# Fitting a minibinder to a STAS/SEC14 domain protein

Loops pose a chemical problem for a binder: greasy side chains lie beside exposed backbone groups, and covering them means giving up hydrogen bonds to water. This site, on a STAS/SEC14 domain-containing protein from Hymenobacteraceae, combines such loops with acidic helical segments. All structures and binding effects described here were computed, not measured.

Target sequence, possibly one domain of the protein: MEDKQQLNLNISTEPHPAHFSSEGVSTRLTSNRAEATYMKLYSTSFVEITLDVHNQLLLVNWLRPVLSDEYRKGIEETGRVLLAQSLEKLLVNNQRMGVLTVDDQGWLAKISVEVISKSNLKQLAIVSSTDVLQQITNEVLDKKVKDETPYFDTQYFISEEDALEWLIMPLLPRRYWWEQ

Starting 65-residue minibinder: MTPEERARLIAFLRQLKGIALRNLRENGPDDFSPEDKERFRRQQERVIREIDEMIEALEREERAE

The binder presented two helices and their connecting loop. Each mutant was built from, and compared with, the incumbent, the best design so far. Every change names a binder residue.

## Val47→Ile

Val47→Ile appeared to improve predicted binding. Valine, in helix 2, had rested against target Val99 and Thr101; isoleucine also reached Leu100, so its extra carbon plausibly filled out a hydrophobic contact. The pose shifted, loosening some contacts elsewhere. This mutant became the incumbent.

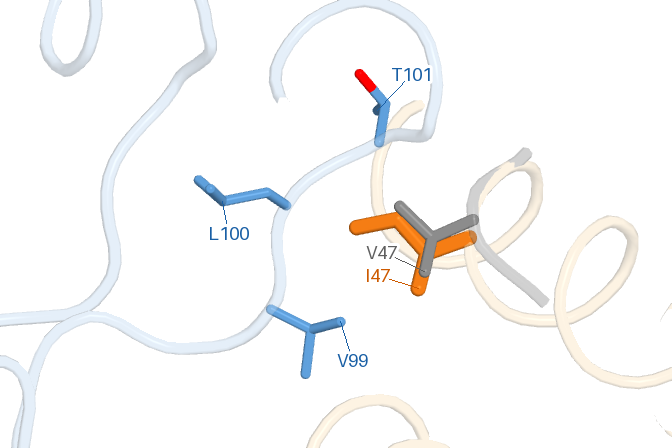
Val47→Ile beside Val99, Leu100 and Thr101, with the old side chain gray, the new one orange and target residues blue. The close-ups each come from a single predicted structure, whose polar contacts are dashed; the text follows the consensus of the predictions, so the two can differ.

## Gln15→Asn + Phe32→Leu

The prediction for Gln15→Asn + Phe32→Leu was enhanced binding. The local contacts did not explain it: position 15 in helix 1 lost a hydrogen bond to target Thr130, and loop position 32 now only grazed target Arg64 and Leu67. The binder did resettle, bringing its Phe12 against target Gln135 and its Asp31 against Arg64. Both changes were kept.

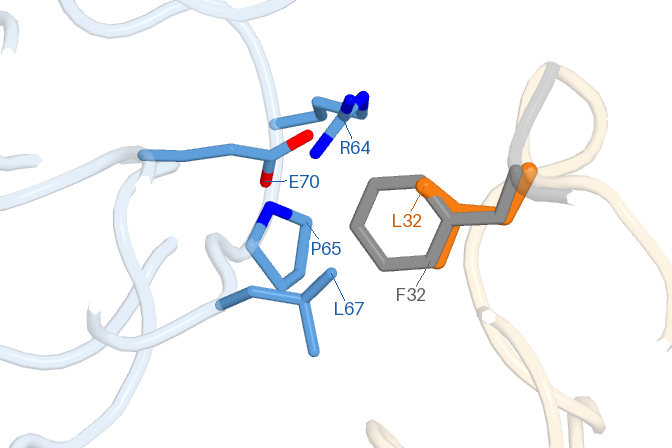
Phe32→Leu with target Arg64, Pro65, Leu67 and Glu70.

## Leu16→Met + Leu32→Val

Following Leu16→Met + Leu32→Val, the binder was expected to hold less tightly. Methionine in helix 1 met target Val99 as leucine had, while valine lost a faint touch on target Leu67. Such small differences left the cause unclear, and the incumbent stayed.

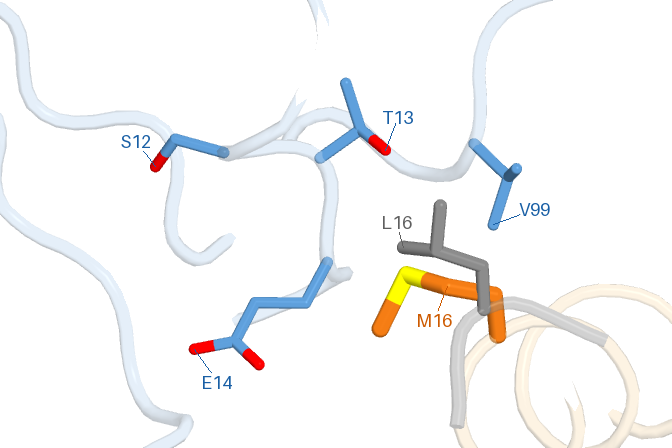
Leu16→Met with target Ser12, Thr13, Glu14 and Val99.

## Arg46→Tyr

With Arg46→Tyr, modelled binding deteriorated sharply, and the change was dropped. No reliable pose emerged. Arginine, in helix 2, had only brushed target Thr101 and Asp103 in this incumbent, so a poorly accommodated ring seemed likelier than a lost contact.

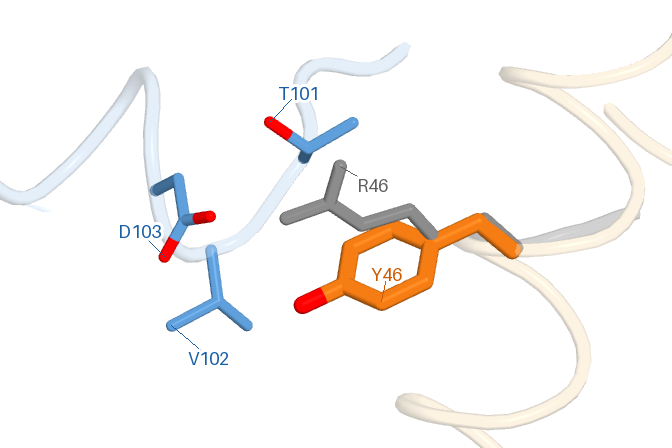
Arg46→Tyr laid onto the earlier pose, near target Thr101, Val102 and Asp103.

## Asp36→Asn + Gln43→Ile

Predicted binding after Asp36→Asn + Gln43→Ile was far weaker, and the pair was discarded. The complex could not be placed with confidence. Both helix 2 residues had lain against target Leu67, but Gln43 also hydrogen-bonded to the backbone of target Val66 and Ser68 and to the Ser68 side chain. Isoleucine cannot make those bonds, making it the likelier culprit.

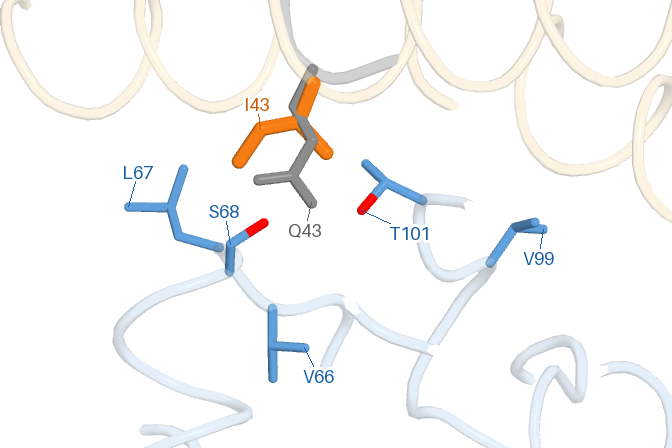
Gln43→Ile laid onto the earlier pose, near target Val66, Leu67 and Ser68.

## Ile19→Leu + Gln43→Ala

The binder bearing Ile19→Leu + Gln43→Ala fell far short of the incumbent in prediction and was set aside. Its pose was uncertain. Alanine again removed the hydrogen-bonding amide, although reshaping Ile19, which sat on target Val99 from helix 1, may have contributed.

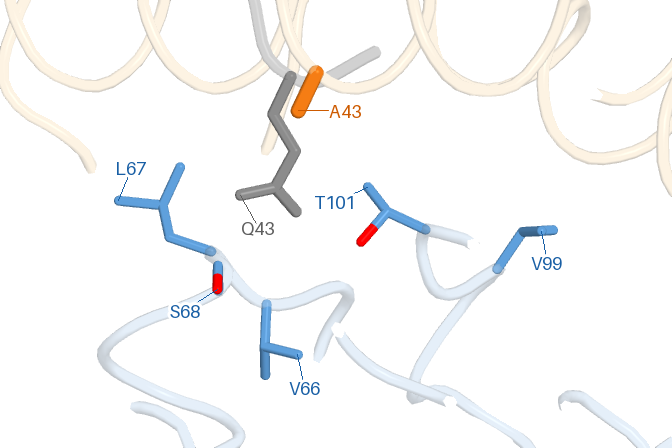
Gln43→Ala with target Val66, Leu67 and Ser68.

## Phe12→Arg + Arg39→Glu

Phe12→Arg + Arg39→Glu appeared to impair modelled binding severely, leaving no dependable pose. Phe12 in helix 1 had leaned on target Gln135 and Ile136; Arg39 in helix 2 had covered target Leu67 and formed a salt bridge with Asp69. Charging a greasy contact or facing one acid with another could each have done the harm. Neither was kept.

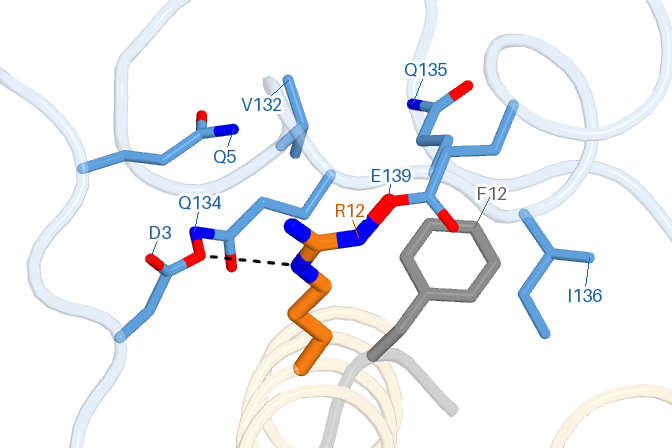
Phe12→Arg with target Val132, Gln135 and Ile136.

## Arg8→His + Phe40→Tyr

For Arg8→His + Phe40→Tyr, the predicted verdict was greatly reduced binding. Position 8 in helix 1 was marginal before and after. Phe40 in helix 2 had spanned target Pro65, Val66 and Leu67, whereas tyrosine missed Val66, and binder Leu16 and Asn23 also lost contact. The added hydroxyl may have fitted badly in this nonpolar patch. The incumbent remained.

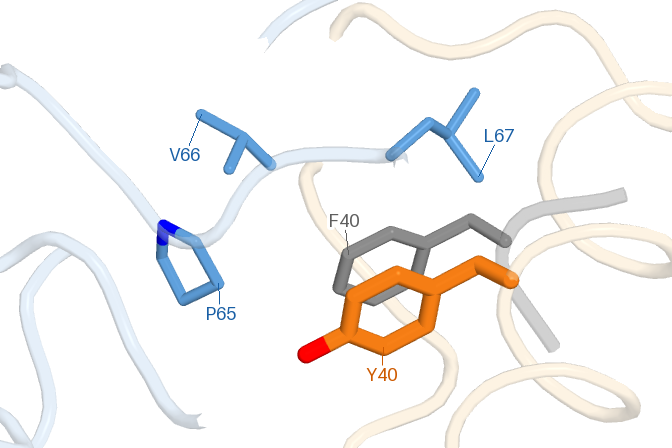
Phe40→Tyr with target Pro65, Val66 and Leu67.

## Leu9→Gln + Asn23→Phe

After Leu9→Gln + Asn23→Phe, the binder was predicted to hold about as tightly as before. Both lay in helix 1. Glutamine began to graze the target, phenylalanine extended the contact with target Pro65 to Gly98, and binder Arg8 gained a salt bridge with target Asp142. More contact brought no clear benefit, and the pair was not adopted.

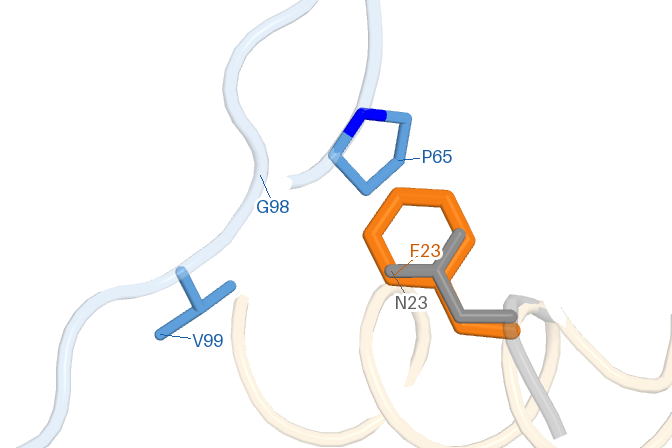
Asn23→Phe with target Pro65, Gly98 and Val99.

## Asn23→Leu + Met54→Gln

With Asn23→Leu + Met54→Gln, computed binding improved, and the mutant became the incumbent. The pose shifted, but leucine still met target Pro65, and position 54 in helix 2 still only skimmed target Val102. A modest aliphatic group may suit the proline ring better than an amide, though neither change was tested alone.

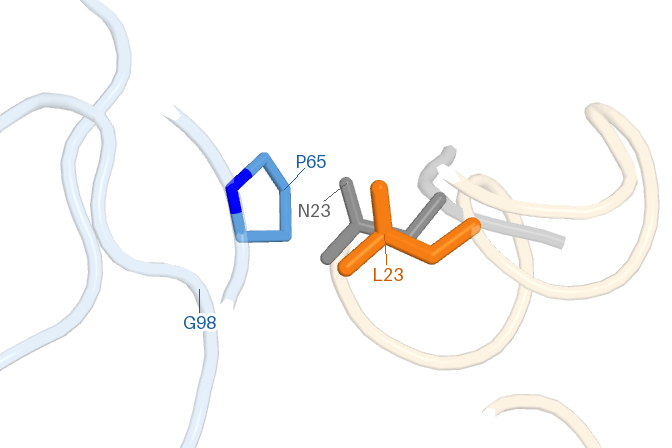
Asn23→Leu with target Pro65 and Gly98.

## Met1→Asp + Arg8→Lys

Expected binding after Met1→Asp + Arg8→Lys was about the same, so neither was retained. The binder's first residue made no steady contact in either form, and lysine, like arginine, merely brushed target Gln135. Despite a shifted pose, both positions seemed peripheral.

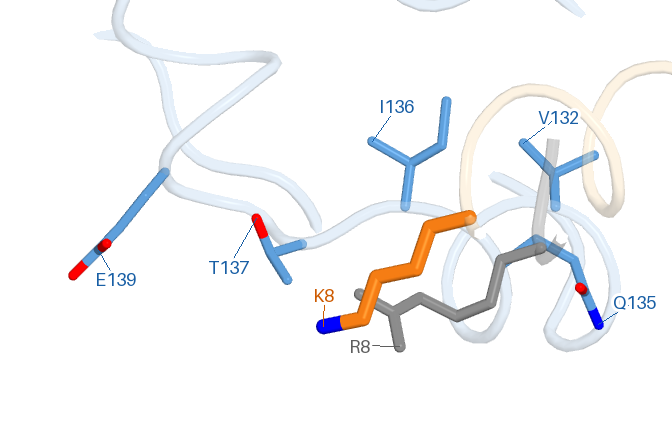
Arg8→Lys with target Val132, Gln135 and Ile136.

## Arg39→Ile

The binder bearing Arg39→Ile greatly underperformed the incumbent in the model and was rejected. No convincing pose was found. Arginine had offered a hydrocarbon stem to target Leu67 and a positive tip to Asp69. Isoleucine supplies only hydrocarbon, so this lone change suggested that charge, reach or both mattered.

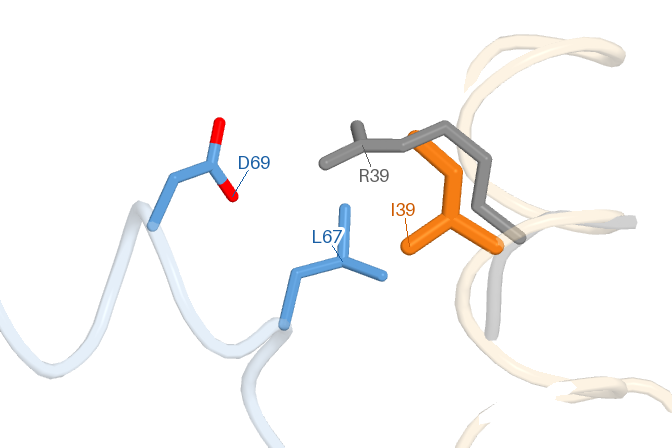
Arg39→Ile laid onto the earlier pose, near target Leu67 and Asp69.

## Phe12→Tyr

Phe12→Tyr appeared to have little effect on predicted binding and was not kept. As the pose shifted, the ring traded target Thr130, its partner in this incumbent, for Leu133. This position apparently had room for a hydroxyl.

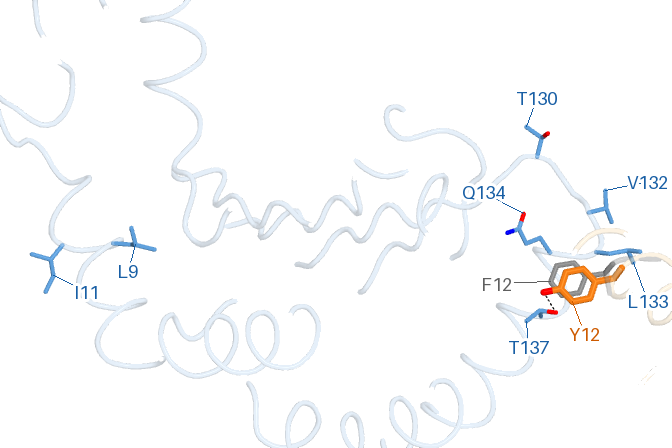
Phe12→Tyr with target Thr130, Val132 and Leu133.

## Pro29→Gly + Glu50→Gln

The prediction for Pro29→Gly + Glu50→Gln was reduced binding, and the incumbent stood. Glycine gave up proline's contacts with target Arg64 and Pro65, and nearby binder Asp31 lost its salt bridge to Arg64 and hydrogen bond to Ser45, perhaps because the loop slackened. In helix 2, glutamine preserved the hydrogen bond to the target Val102 backbone but left Thr101.

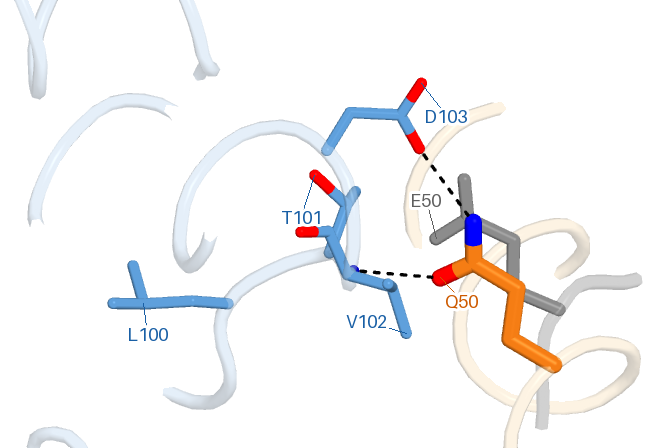
Glu50→Gln with target Leu100, Thr101, Val102 and Asp103.

## Leu16→Phe + Glu50→Tyr

Following Leu16→Phe + Glu50→Tyr, the binder was expected to hold far less tightly. In a shifted pose, phenylalanine kept target Val99 but lost Pro17, while tyrosine lost both Thr101 and the hydrogen bond to the Val102 backbone. Either ring may have been too bulky, and both were dropped.

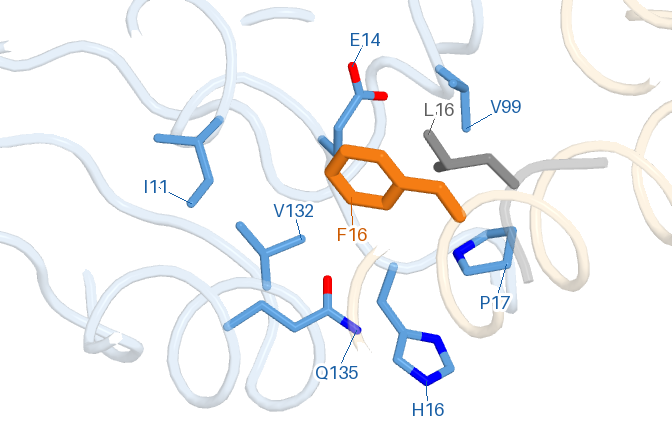
Leu16→Phe with target His16, Pro17 and Val99.

## Phe12→Met + Phe40→Ile

With Phe12→Met + Phe40→Ile, modelled binding deteriorated steeply, and no trustworthy pose remained. The changes removed the rings that had lain on target Thr130 and across Pro65 to Leu67. Hydrophobicity alone seemed insufficient at one or both positions. The incumbent was unchanged.

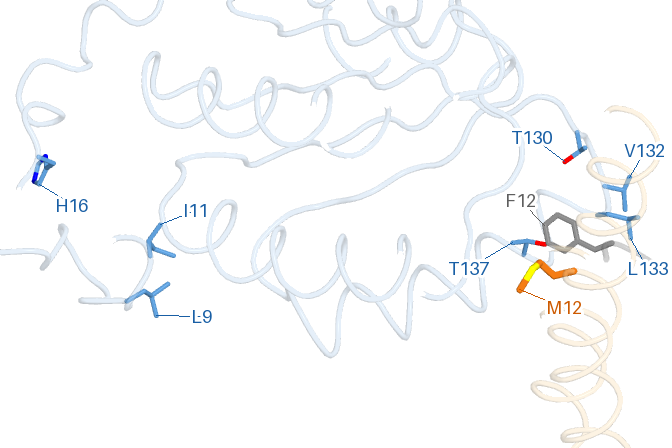
Phe12→Met with target Thr130, Val132 and Leu133.

## Gly18→Ala + Arg46→Gln

Predicted binding after Gly18→Ala + Arg46→Gln was essentially unchanged, and the pair was not adopted. Position 18 in helix 1 stayed clear of the target. Glutamine gave up the salt bridge that Arg46 made with target Asp103 in this incumbent, suggesting that it was dispensable and that tyrosine's earlier problem was shape.

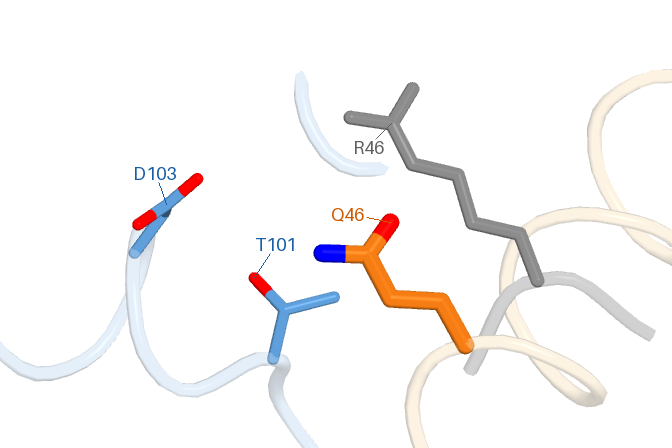
Arg46→Gln with target Thr101 and Asp103.

## Leu16→Tyr + Gln43→Thr

The binder bearing Leu16→Tyr + Gln43→Thr underperformed the incumbent in prediction and was not kept. Tyrosine lost target Pro17 but gained a hydrogen bond to the Leu100 backbone. Threonine, though polar, was probably too short to replace glutamine's bonds to target Val66 and Ser68. The pose shifted, and binder Phe40 also left Val66.

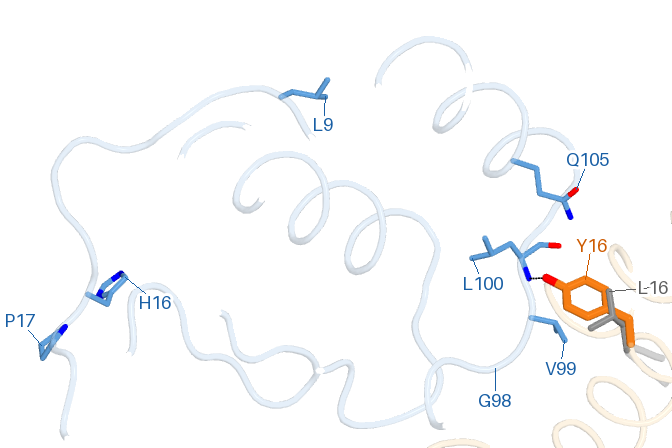
Leu16→Tyr with target Pro17, Val99 and Leu100.

## What this target wants from a binder

The best design carried Gln15→Asn + Asn23→Leu + Phe32→Leu + Val47→Ile + Met54→Gln. It was predicted to bind far better than the start, with a confidently modelled interface.

Final sequence: MTPEERARLIAFLRNLKGIALRLLRENGPDDLSPEDKERFRRQQERIIREIDEQIEALEREERAE

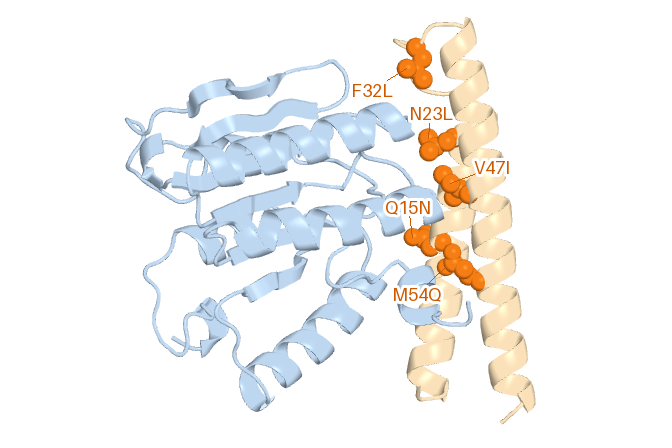
The whole final complex, with the target pale blue, the binder pale orange and side chains that differ from the start as orange spheres.

The predictions favored a close fit to target Pro65 through Asp69: binder Phe40 on the nonpolar loop, Gln43 bonding to its backbone, and Arg39 spanning Leu67 and Asp69. Beside them, binder Pro29 and Asp31 engaged target Arg64, and Leu23 covered Pro65. Target Val99 through Val102 was best served by aliphatic Leu16, Ile19 and Ile47, with Glu50 accepting a backbone hydrogen bond. Position 12 took phenylalanine or tyrosine, and position 46 arginine or glutamine.

The predictions disfavored isoleucine at 39 and tyrosine at 46, each tested alone. On the weaker evidence of paired changes, they also argued against replacing Phe40 or Gln43, putting an acid at 39, glycine at 29 or a non-aromatic residue at 12, and placing rings at 16 or 50.